The surface covered by this binder is a mostly helical patch on a phosphate ABC transporter substrate-binding protein from Gammaproteobacteria, of which the sequence shown may be a single domain. The binder is a helical miniprotein of 79 residues. All structures and effects described here come from computation, and none from experiment.

Target sequence: MIRELKTLLLLSVMLSSFSPLAMAEGYSVIVHPSNSAEFDKGTVERIFLSKEKTFTNGQPAVPIEIQQPSTHRDYFQETIIRKTDSQVRSYWAMLMFSGKGTPPKEVASEAEVLELISKNPNTLGYIPSDMVTANVKVVLSF

Starting binder: DEKKEVQFYLKVLKNAMEYFMKYFLEKAKSEEEVKNIEKIFKMMKEEFKKIEKTKELEDVLEFAKRFLKLVKYLAKFAN

In silico complex, binder last:
Amino acid sequence: MIRELKTLLLLSVMLSSFSPLAMAEGYSVIVHPSNSAEFDKGTVERIFLSKEKTFTNGQPAVPIEIQQPSTHRDYFQETIIRKTDSQVRSYWAMLMFSGKGTPPKEVASEAEVLELISKNPNTLGYIPSDMVTANVKVVLSF
Amino acid sequence: DEKKEVQFYLKVLKNAMEYFMKYFLEKAKSEEEVKNIEKIFKMMKEEFKKIEKTKELEDVLEFAKRFLKLVKYLAKFAN
């Protein structure tokens, strides 16, 4: 009885200690499950800014953006893109005027991001980690 | 003639750039937005100086198309 109580207490403490580890980073960069490319924050940033047009495997890369206002997009822009919303608008204004690129396709919700990416092999996007399903592949957490 | 047409379009474009720069600066909500608008219009004025030198109708019309696309894009954020 006393040994079993100590064992339960140790398990309870261990479970409590691992709770923060179970709360992984809040957002995931996702791609289609067939996508074999390599990813890091720099690669994701370059693709979203049209500085890279392909994944590392040579396939076309099609970034999917979330329409503003979105706190999720703000966080992505802060952490991955490292530009304010105003800086992103200025970046695209200048690129579009020079004929060097256009902004990513925008969708209204994280559910639409998930839907598009599950069905389209060359897309990438980001969603809250708790929305990830088996129909997409996580390549980066942030 | 085409020469008079080009000079007319250059005058209209110059006035339009000044008008819309003032318009977007008045709509700006932060110092960062002001700096970004100034940067965009500085780039445009540099391109405009190039077409003022060449005075080719095709270049002026292409600039006008790009300018209208830019104004349309920036207008999305002015409200």
């Amino acid at each position: 009885m006393i040994r079993e109580l100590k064992t339960l207490l140790l398990l309870s403490v261990m479970l409590s200690s691992f709770s923060p580890l179970a709360m992984a980073e809040g957002y995931s960069v996702i791609v289609h499950p067939s996508n074999s490319a390599e990813f890091d924050k720099g690669t994701v940033e370059r693709i979203f800014l049209s500085k890279e047009k392909t994944f590392t495997n040579g396939q076309p890369a099609v970034p999917i953006e979330i329409q503003q206002p979105s706190t999720h997009r703000d966080y992505f822009q802060e952490t991955i893109i490292r530009k304010t919303d105003s800086q992103v608008r200025s970046y695209w204004a200048m690129l579009m005027f020079s004929g060097k690129g256009t902004p990513p396709k925008e969708v209204a919700s994280e559910a639409e991001v998930l839907e598009l990416i599950s069905k389209n092999p060359n897309t990438l996007g980001y969603i809250p980690s708790d929305m990830v399903t088996a129909n997409v592949k996580v390549v980066l957490s942030f | 003639d085409e020469k008079k047409e080009v000079q007319f379009y250059l005058k209209v474009l110059k006035n339009a750039m000044e008008y819309f720069m003032k318009y977007f600066l008045e709509k700006a909500k932060s110092e960062e937005e002001v700096k970004n608008i100034e940067k965009i219009f500085k780039m445009m004025k540099e391109e405009f100086k190039k077409i003022e030198k060449t005075k080719e109708l095709e270049d002026v019309l292409e600039f006008a198309k790009r300018f209208l696309k830019l104004v349309k894009y920036l207008a999305k954020f002015a409200n």

One end of the target patch is polar, with T84, S86, Q87, R89 and S90. Further along, W92, A93, M94, M96 and F97 form a largely hydrophobic face. The binder lays its second and third helices against this surface. Each variant is made from the best design so far and compared with it.

## Variant 1: L70A/Y73R

Q: What happens with L70A/Y73R, both on the binder's third helix?

A: The variant ranks far worse. In the starting design, L70 rests on the target's A93 and F97, and Y73 lies across R89, W92, A93 and M96. The variant has no reliable modelled pose, so its new contacts are unknown. Alanine removes much of a hydrophobic side chain, and arginine brings positive charge near the target's R89. Either could be responsible.

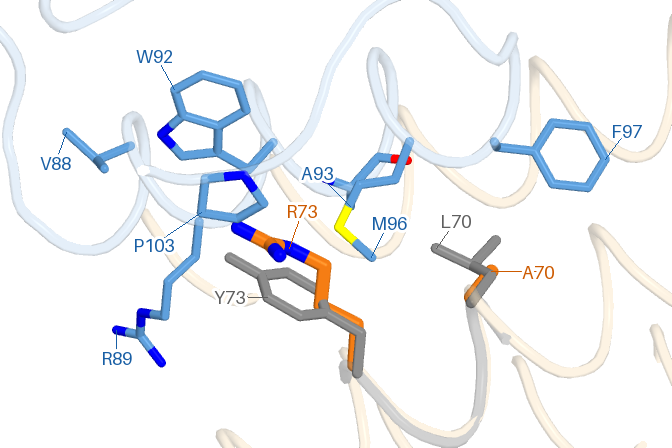
L70A/Y73R is laid onto the earlier design's pose near target R89, W92, A93, M96 and F97, with old side chains in gray, new ones in orange and target residues in blue. These views use one predicted model apiece and draw its polar contacts as dashes; the text counts only contacts that most of the models share.

## Variant 2: L70I/F77L

Q: How does the binder respond to L70I/F77L on the same helix?

A: Predicted affinity decreases sharply, and the model cannot place the binder with confidence. Isoleucine is as large as leucine but branches closer to the backbone, which may spoil the fit against target A93 and F97. F77L removes the flat ring that lay against target R89. Both replacements are hydrophobic, so shape appears to matter at one or both positions.

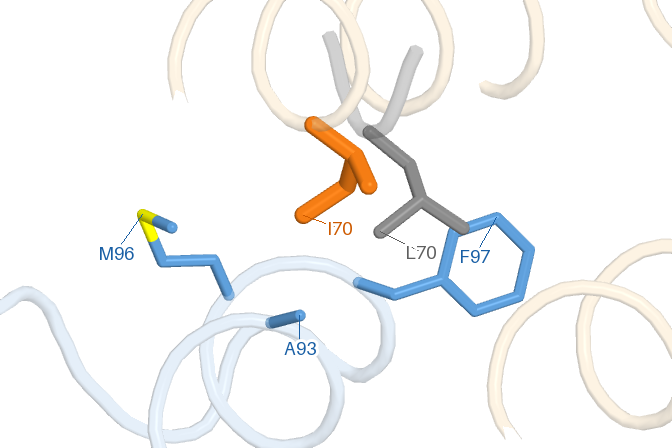
L70I is shown beside target A93, M96 and F97.

## Variant 3: E33H/R66L

Q: What is the effect of E33H on the second helix together with R66L on the third?

A: The pair is predicted to weaken binding greatly. The binder's E33 forms a salt bridge with target R89, while R66 lies against target F97 and hydrogen-bonds to its backbone. No dependable pose emerges for the variant, but histidine lacks glutamate's negative charge and leucine's side chain cannot donate a hydrogen bond. The loss may come from either end of the interface, or from both.

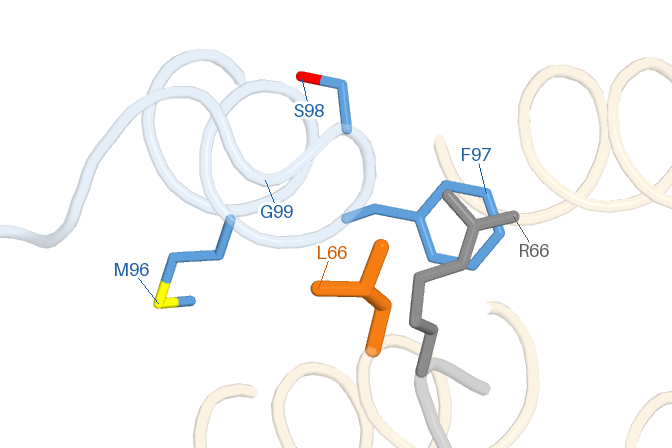
R66L is shown with target M96, F97, S98 and G99.

## Variant 4: Y73N

Q: How does Y73N fare as a single mutation?

A: It ranks far worse, and its pose is uncertain. Here the loss can be assigned to one position. The tyrosine ring spans target R89, W92, A93 and M96, a surface that a short, polar asparagine is unlikely to cover. Together with the variant containing Y73R, this suggests that the site favors a broad aromatic side chain.

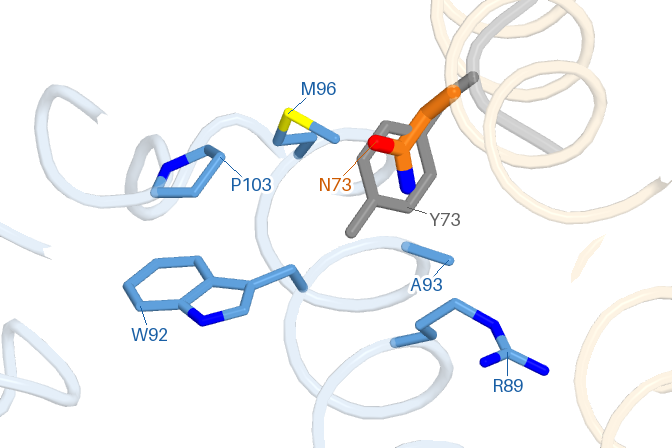
Y73N is shown among target R89, W92, A93, M96 and P103.

## Variant 5: E32D/E33L

Q: What follows from E32D/E33L, neighbors on the second helix?

A: There is a large decrease in predicted affinity. The binder's E32 hydrogen-bonds to target T84 and Q87, and aspartate, though equally charged, may be too short to reach them. Leucine at 33 cannot keep the salt bridge to target R89. With no trustworthy pose and two mutations at once, these explanations remain inferences. The starting design is still the best so far.

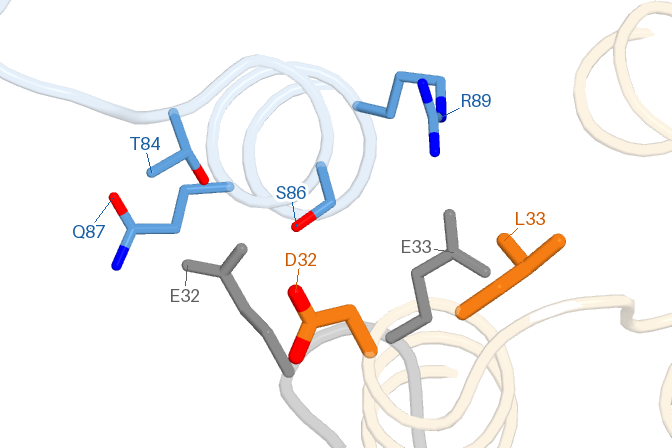
E32D/E33L is shown with target T84, S86, Q87 and R89.

## Variant 6: I40M/E47N

Q: What does I40M/E47N do, further along the second helix?

A: This variant ranks worse. Before the mutations, I40 sits on target S90, A93 and M94, and E47 leans against F97. Methionine is longer and more flexible than isoleucine, while asparagine offers less carbon chain to an aromatic ring than glutamate does. The binder's placement is again unresolved, so neither explanation can be checked.

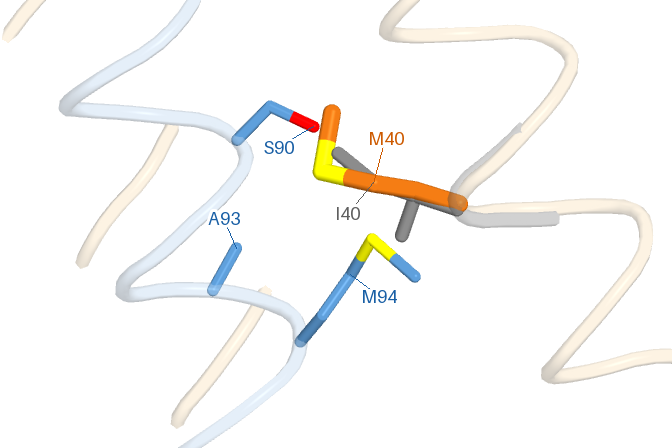
I40M is shown next to target S90, A93 and M94.

## Variant 7: M44V

Q: How does M44V, also on the second helix, compare?

A: It is predicted to strengthen binding greatly and becomes the best design so far. Both methionine and valine touch target F97, so the contacts alone do not explain the gain. Several binder side chains surround that ring, and a compact valine may fit among them more easily than a long, flexible methionine. M44V is carried forward.

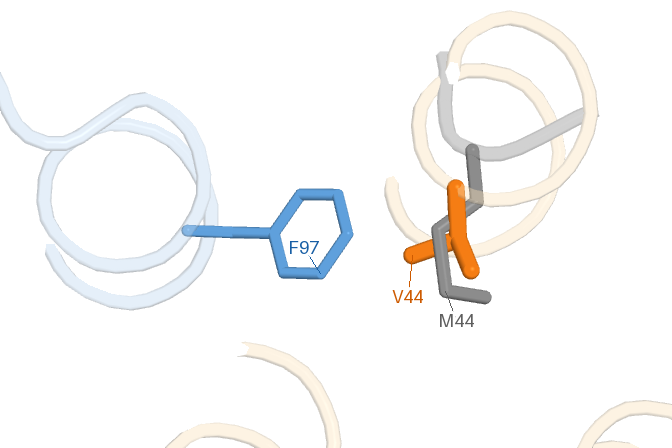
M44V is shown against target F97.

## Variant 8: M43H

Q: With V44 in place, what is the effect of M43H next door?

A: Predicted affinity decreases. Histidine keeps the methionine's contacts with target M94 and F97 and adds a hydrogen bond to S98. An extra hydrogen bond need not be a net gain, because polar groups must give up water to form it. In these surroundings, that cost may outweigh the benefit. The design with M44V alone remains the best so far.

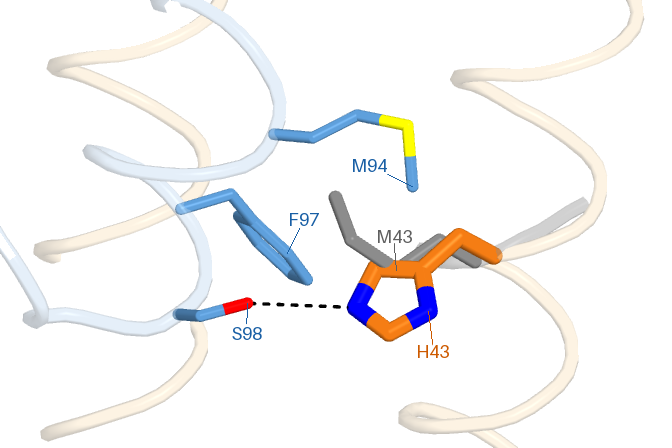
M43H is shown with target M94, F97 and S98.

## Variant 9: M43H/L70M

Q: What happens when the mutations are M43H/L70M, one on each contacting helix?

A: The combination ranks better than the best design so far. H43 touches target M94 and F97, this time without the bond to S98. M70 meets target A93 and F97 as leucine did, and elsewhere the binder's F67 now reaches F97 and L74 reaches A93.

Since M43H alone ranks worse, L70M accounts for the difference between these two variants. Its unbranched side chain may let the third helix settle closer to the target. L70M is not tested without H43, so whether the histidine helps here is unknown. Both mutations are carried forward.

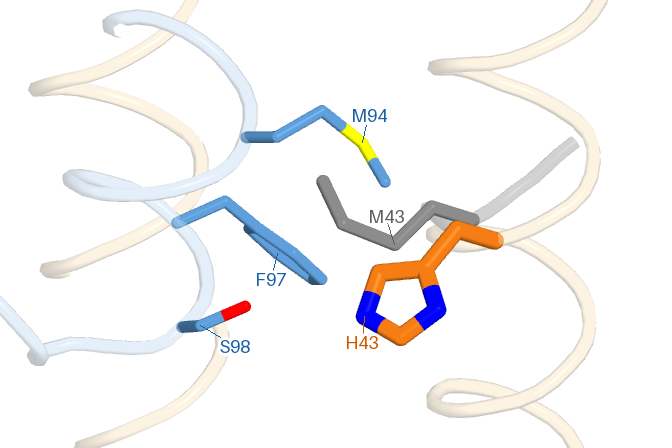
M43H is shown in this variant beside target M94, F97 and S98.

## Variant 10: N36L/I40L

Q: How does the design fare with N36L/I40L, a turn apart on the second helix?

A: Predicted affinity increases. N36 had hydrogen-bonded to target S86 and touched S90, whereas L36 lies along S86, Q87 and S90. L40 keeps target A93 and M94 but no longer touches S90. Nearby, the binder's E32 loses contact with S86, and E33 gains a hydrogen bond to it.

The target's serine thus still has a polar partner, while leucine covers the helix surface around it. Leucine also favors helices more than asparagine or isoleucine does. Neither mutation can be credited separately, and both join the best design so far.

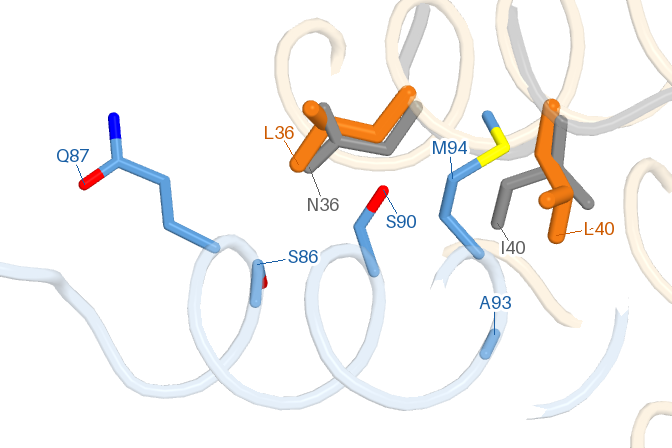
N36L/I40L is shown along target S86, Q87, S90, A93 and M94.

## Variant 11: M17I/L36F

Q: What comes of M17I on the first helix combined with L36F on the second?

A: The pair is predicted to weaken binding. Position 17 has no lasting contact with the target in either form. F36 touches target S90 and A93, leaving the S86 and Q87 that leucine covered. The hydrogen bonds from binder E32 to target T84 and from E33 to S86 also disappear. The bulky ring probably disturbs this polar end, although an indirect effect of M17I cannot be excluded. The design keeps M17 and L36.

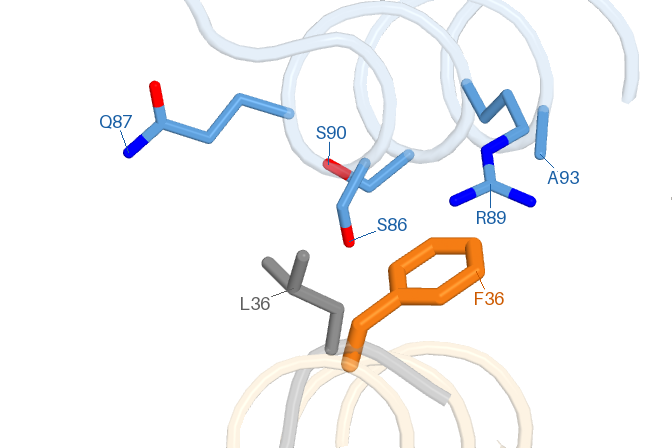
L36F is shown with target S86, Q87, R89, S90 and A93.

## Variant 12: F48Y/K72A

Q: What is the effect of F48Y on the second helix with K72A on the third?

A: The variant ranks about the same and is not adopted. Neither position touches the target consistently, before or after. Lying on a contacting helix does not by itself make a residue part of the interface.

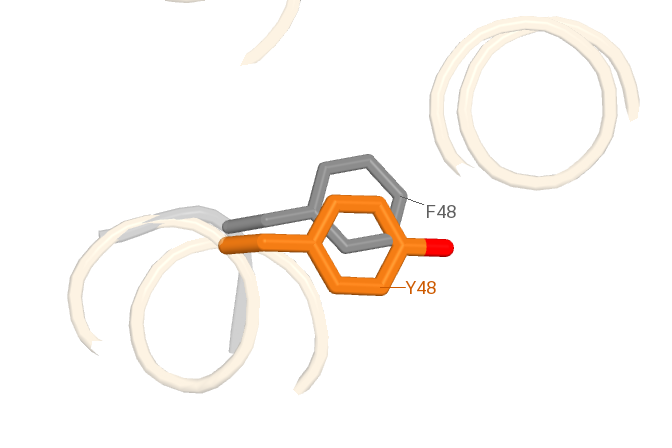
F48Y is shown with no target residue close enough to draw.

## Variant 13: V12I

Q: What does V12I do on the first helix?

A: Predicted affinity is essentially unchanged. Neither valine nor the slightly larger isoleucine makes steady contact with the target, and the binder seems to accommodate the extra carbon. V12 stays.

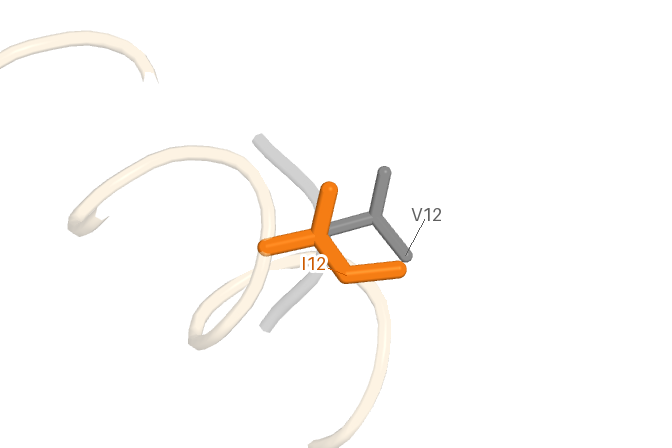
V12I is shown with no target residue within drawing range.

## Variant 14: I37L/K69A

Q: How does I37L/K69A, on the second and third helices, compare?

A: It ranks about level with the best design so far and is not kept. Position 37 stays off the target. K69 rests against target M96, which alanine only grazes. The binder's R66 moves its hydrogen bond from the backbone of target F97 to that of S98 and gains contact with S98 and G99, while E33 loses its bond to S86. These changes may be individually minor or may offset one another.

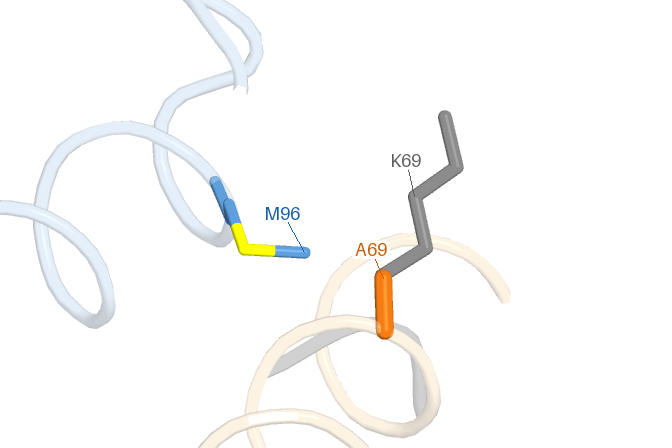
K69A is shown beside target M96.

## Variant 15: M21E

Q: What happens with M21E on the first helix?

A: Predicted binding hardly changes, so M21 is retained. Neither side chain engages the target. The binder's R66 again switches its hydrogen bond from the backbone of target F97 to that of S98, and touches S98, suggesting that either arrangement serves about equally well.

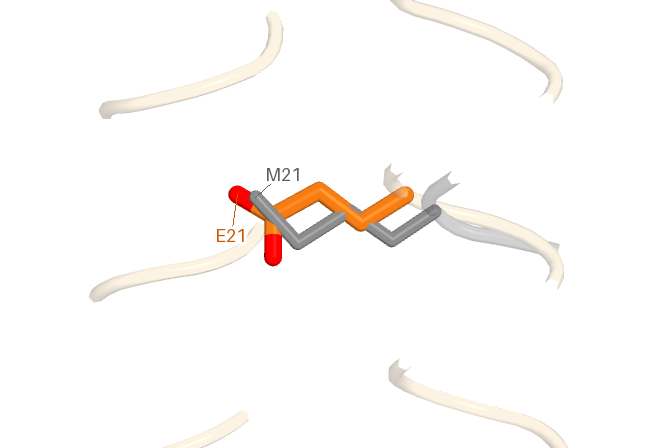
M21E is shown with no target residue near enough to appear.

## Variant 16: E5M/E46K

Q: What is the outcome of E5M on the first helix with E46K on the second?

A: The ranking stays about the same, and the mutations are not carried forward. Both positions lack steady contact with the target, which probably explains why removing one negative charge and reversing another matters so little.

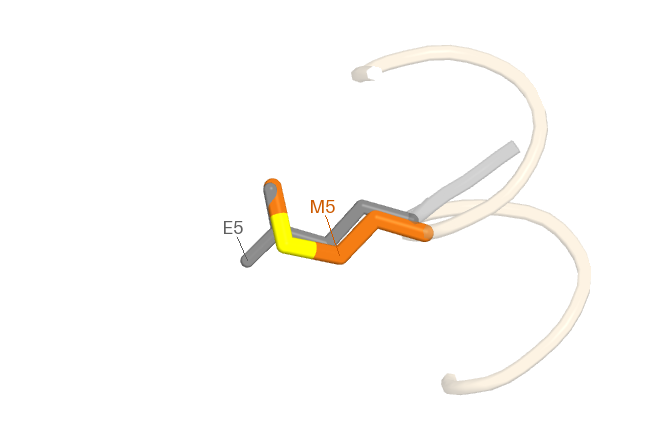
E5M is shown with no target residue close enough to include.

## The resulting design

The best design overall carries N36L/I40L/M43H/M44V/L70M. It ranks far better than the start, and its interface is predicted with confidence.

Final binder: DEKKEVQFYLKVLKNAMEYFMKYFLEKAKSEEEVKLIEKLFKHVKEEFKKIEKTKELEDVLEFAKRFLKMVKYLAKFAN

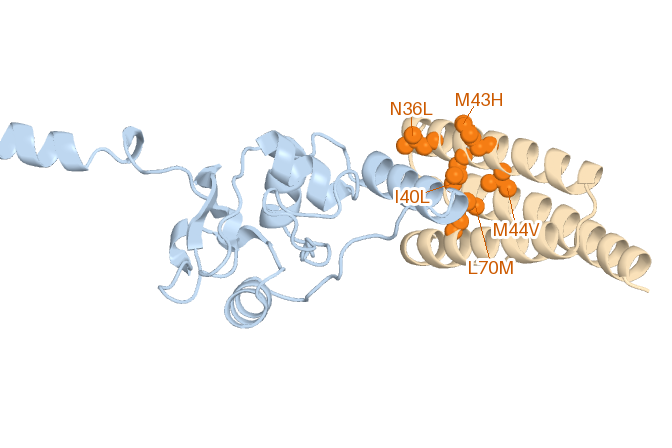
The whole final complex shows the target in pale blue, the binder in pale orange and the side chains that differ from the start as orange spheres.

## What this target wants

The predictions favor close, well-shaped packing around the target's F97 and A93. Binder V44, F63, F67 and M70 surround F97, joined by E47 and R66, while L40, M70 and L74 cover A93. The clearest preferences are for compact valine at 44 and, with H43 present, flexible methionine at 70. H43 lies on target M94, but is supported only in combination with M70.

At binder position 73, the predictions favor keeping the aromatic ring, which in the final design spans target R89, W92, A93, M96 and P103. The polar end appears to suit glutamates at 32 and 33, the first bonding to target T84 and Q87 and the second to S86 and R89, with leucines following at 36 and 40. R66, for its bond to the target backbone, and F77, for its ring against R89, also look worth keeping, though the evidence for all these residues except Y73 comes from paired mutations.

The predictions argue against a small polar residue at 73 and, less directly, against a bulky ring at 36, a short or branched replacement for the side chain at 70, or loss of the charge at 33. Adding a hydrogen bond does not guarantee a better ranking, and variants that change only residues away from the interface leave predicted affinity about where it was.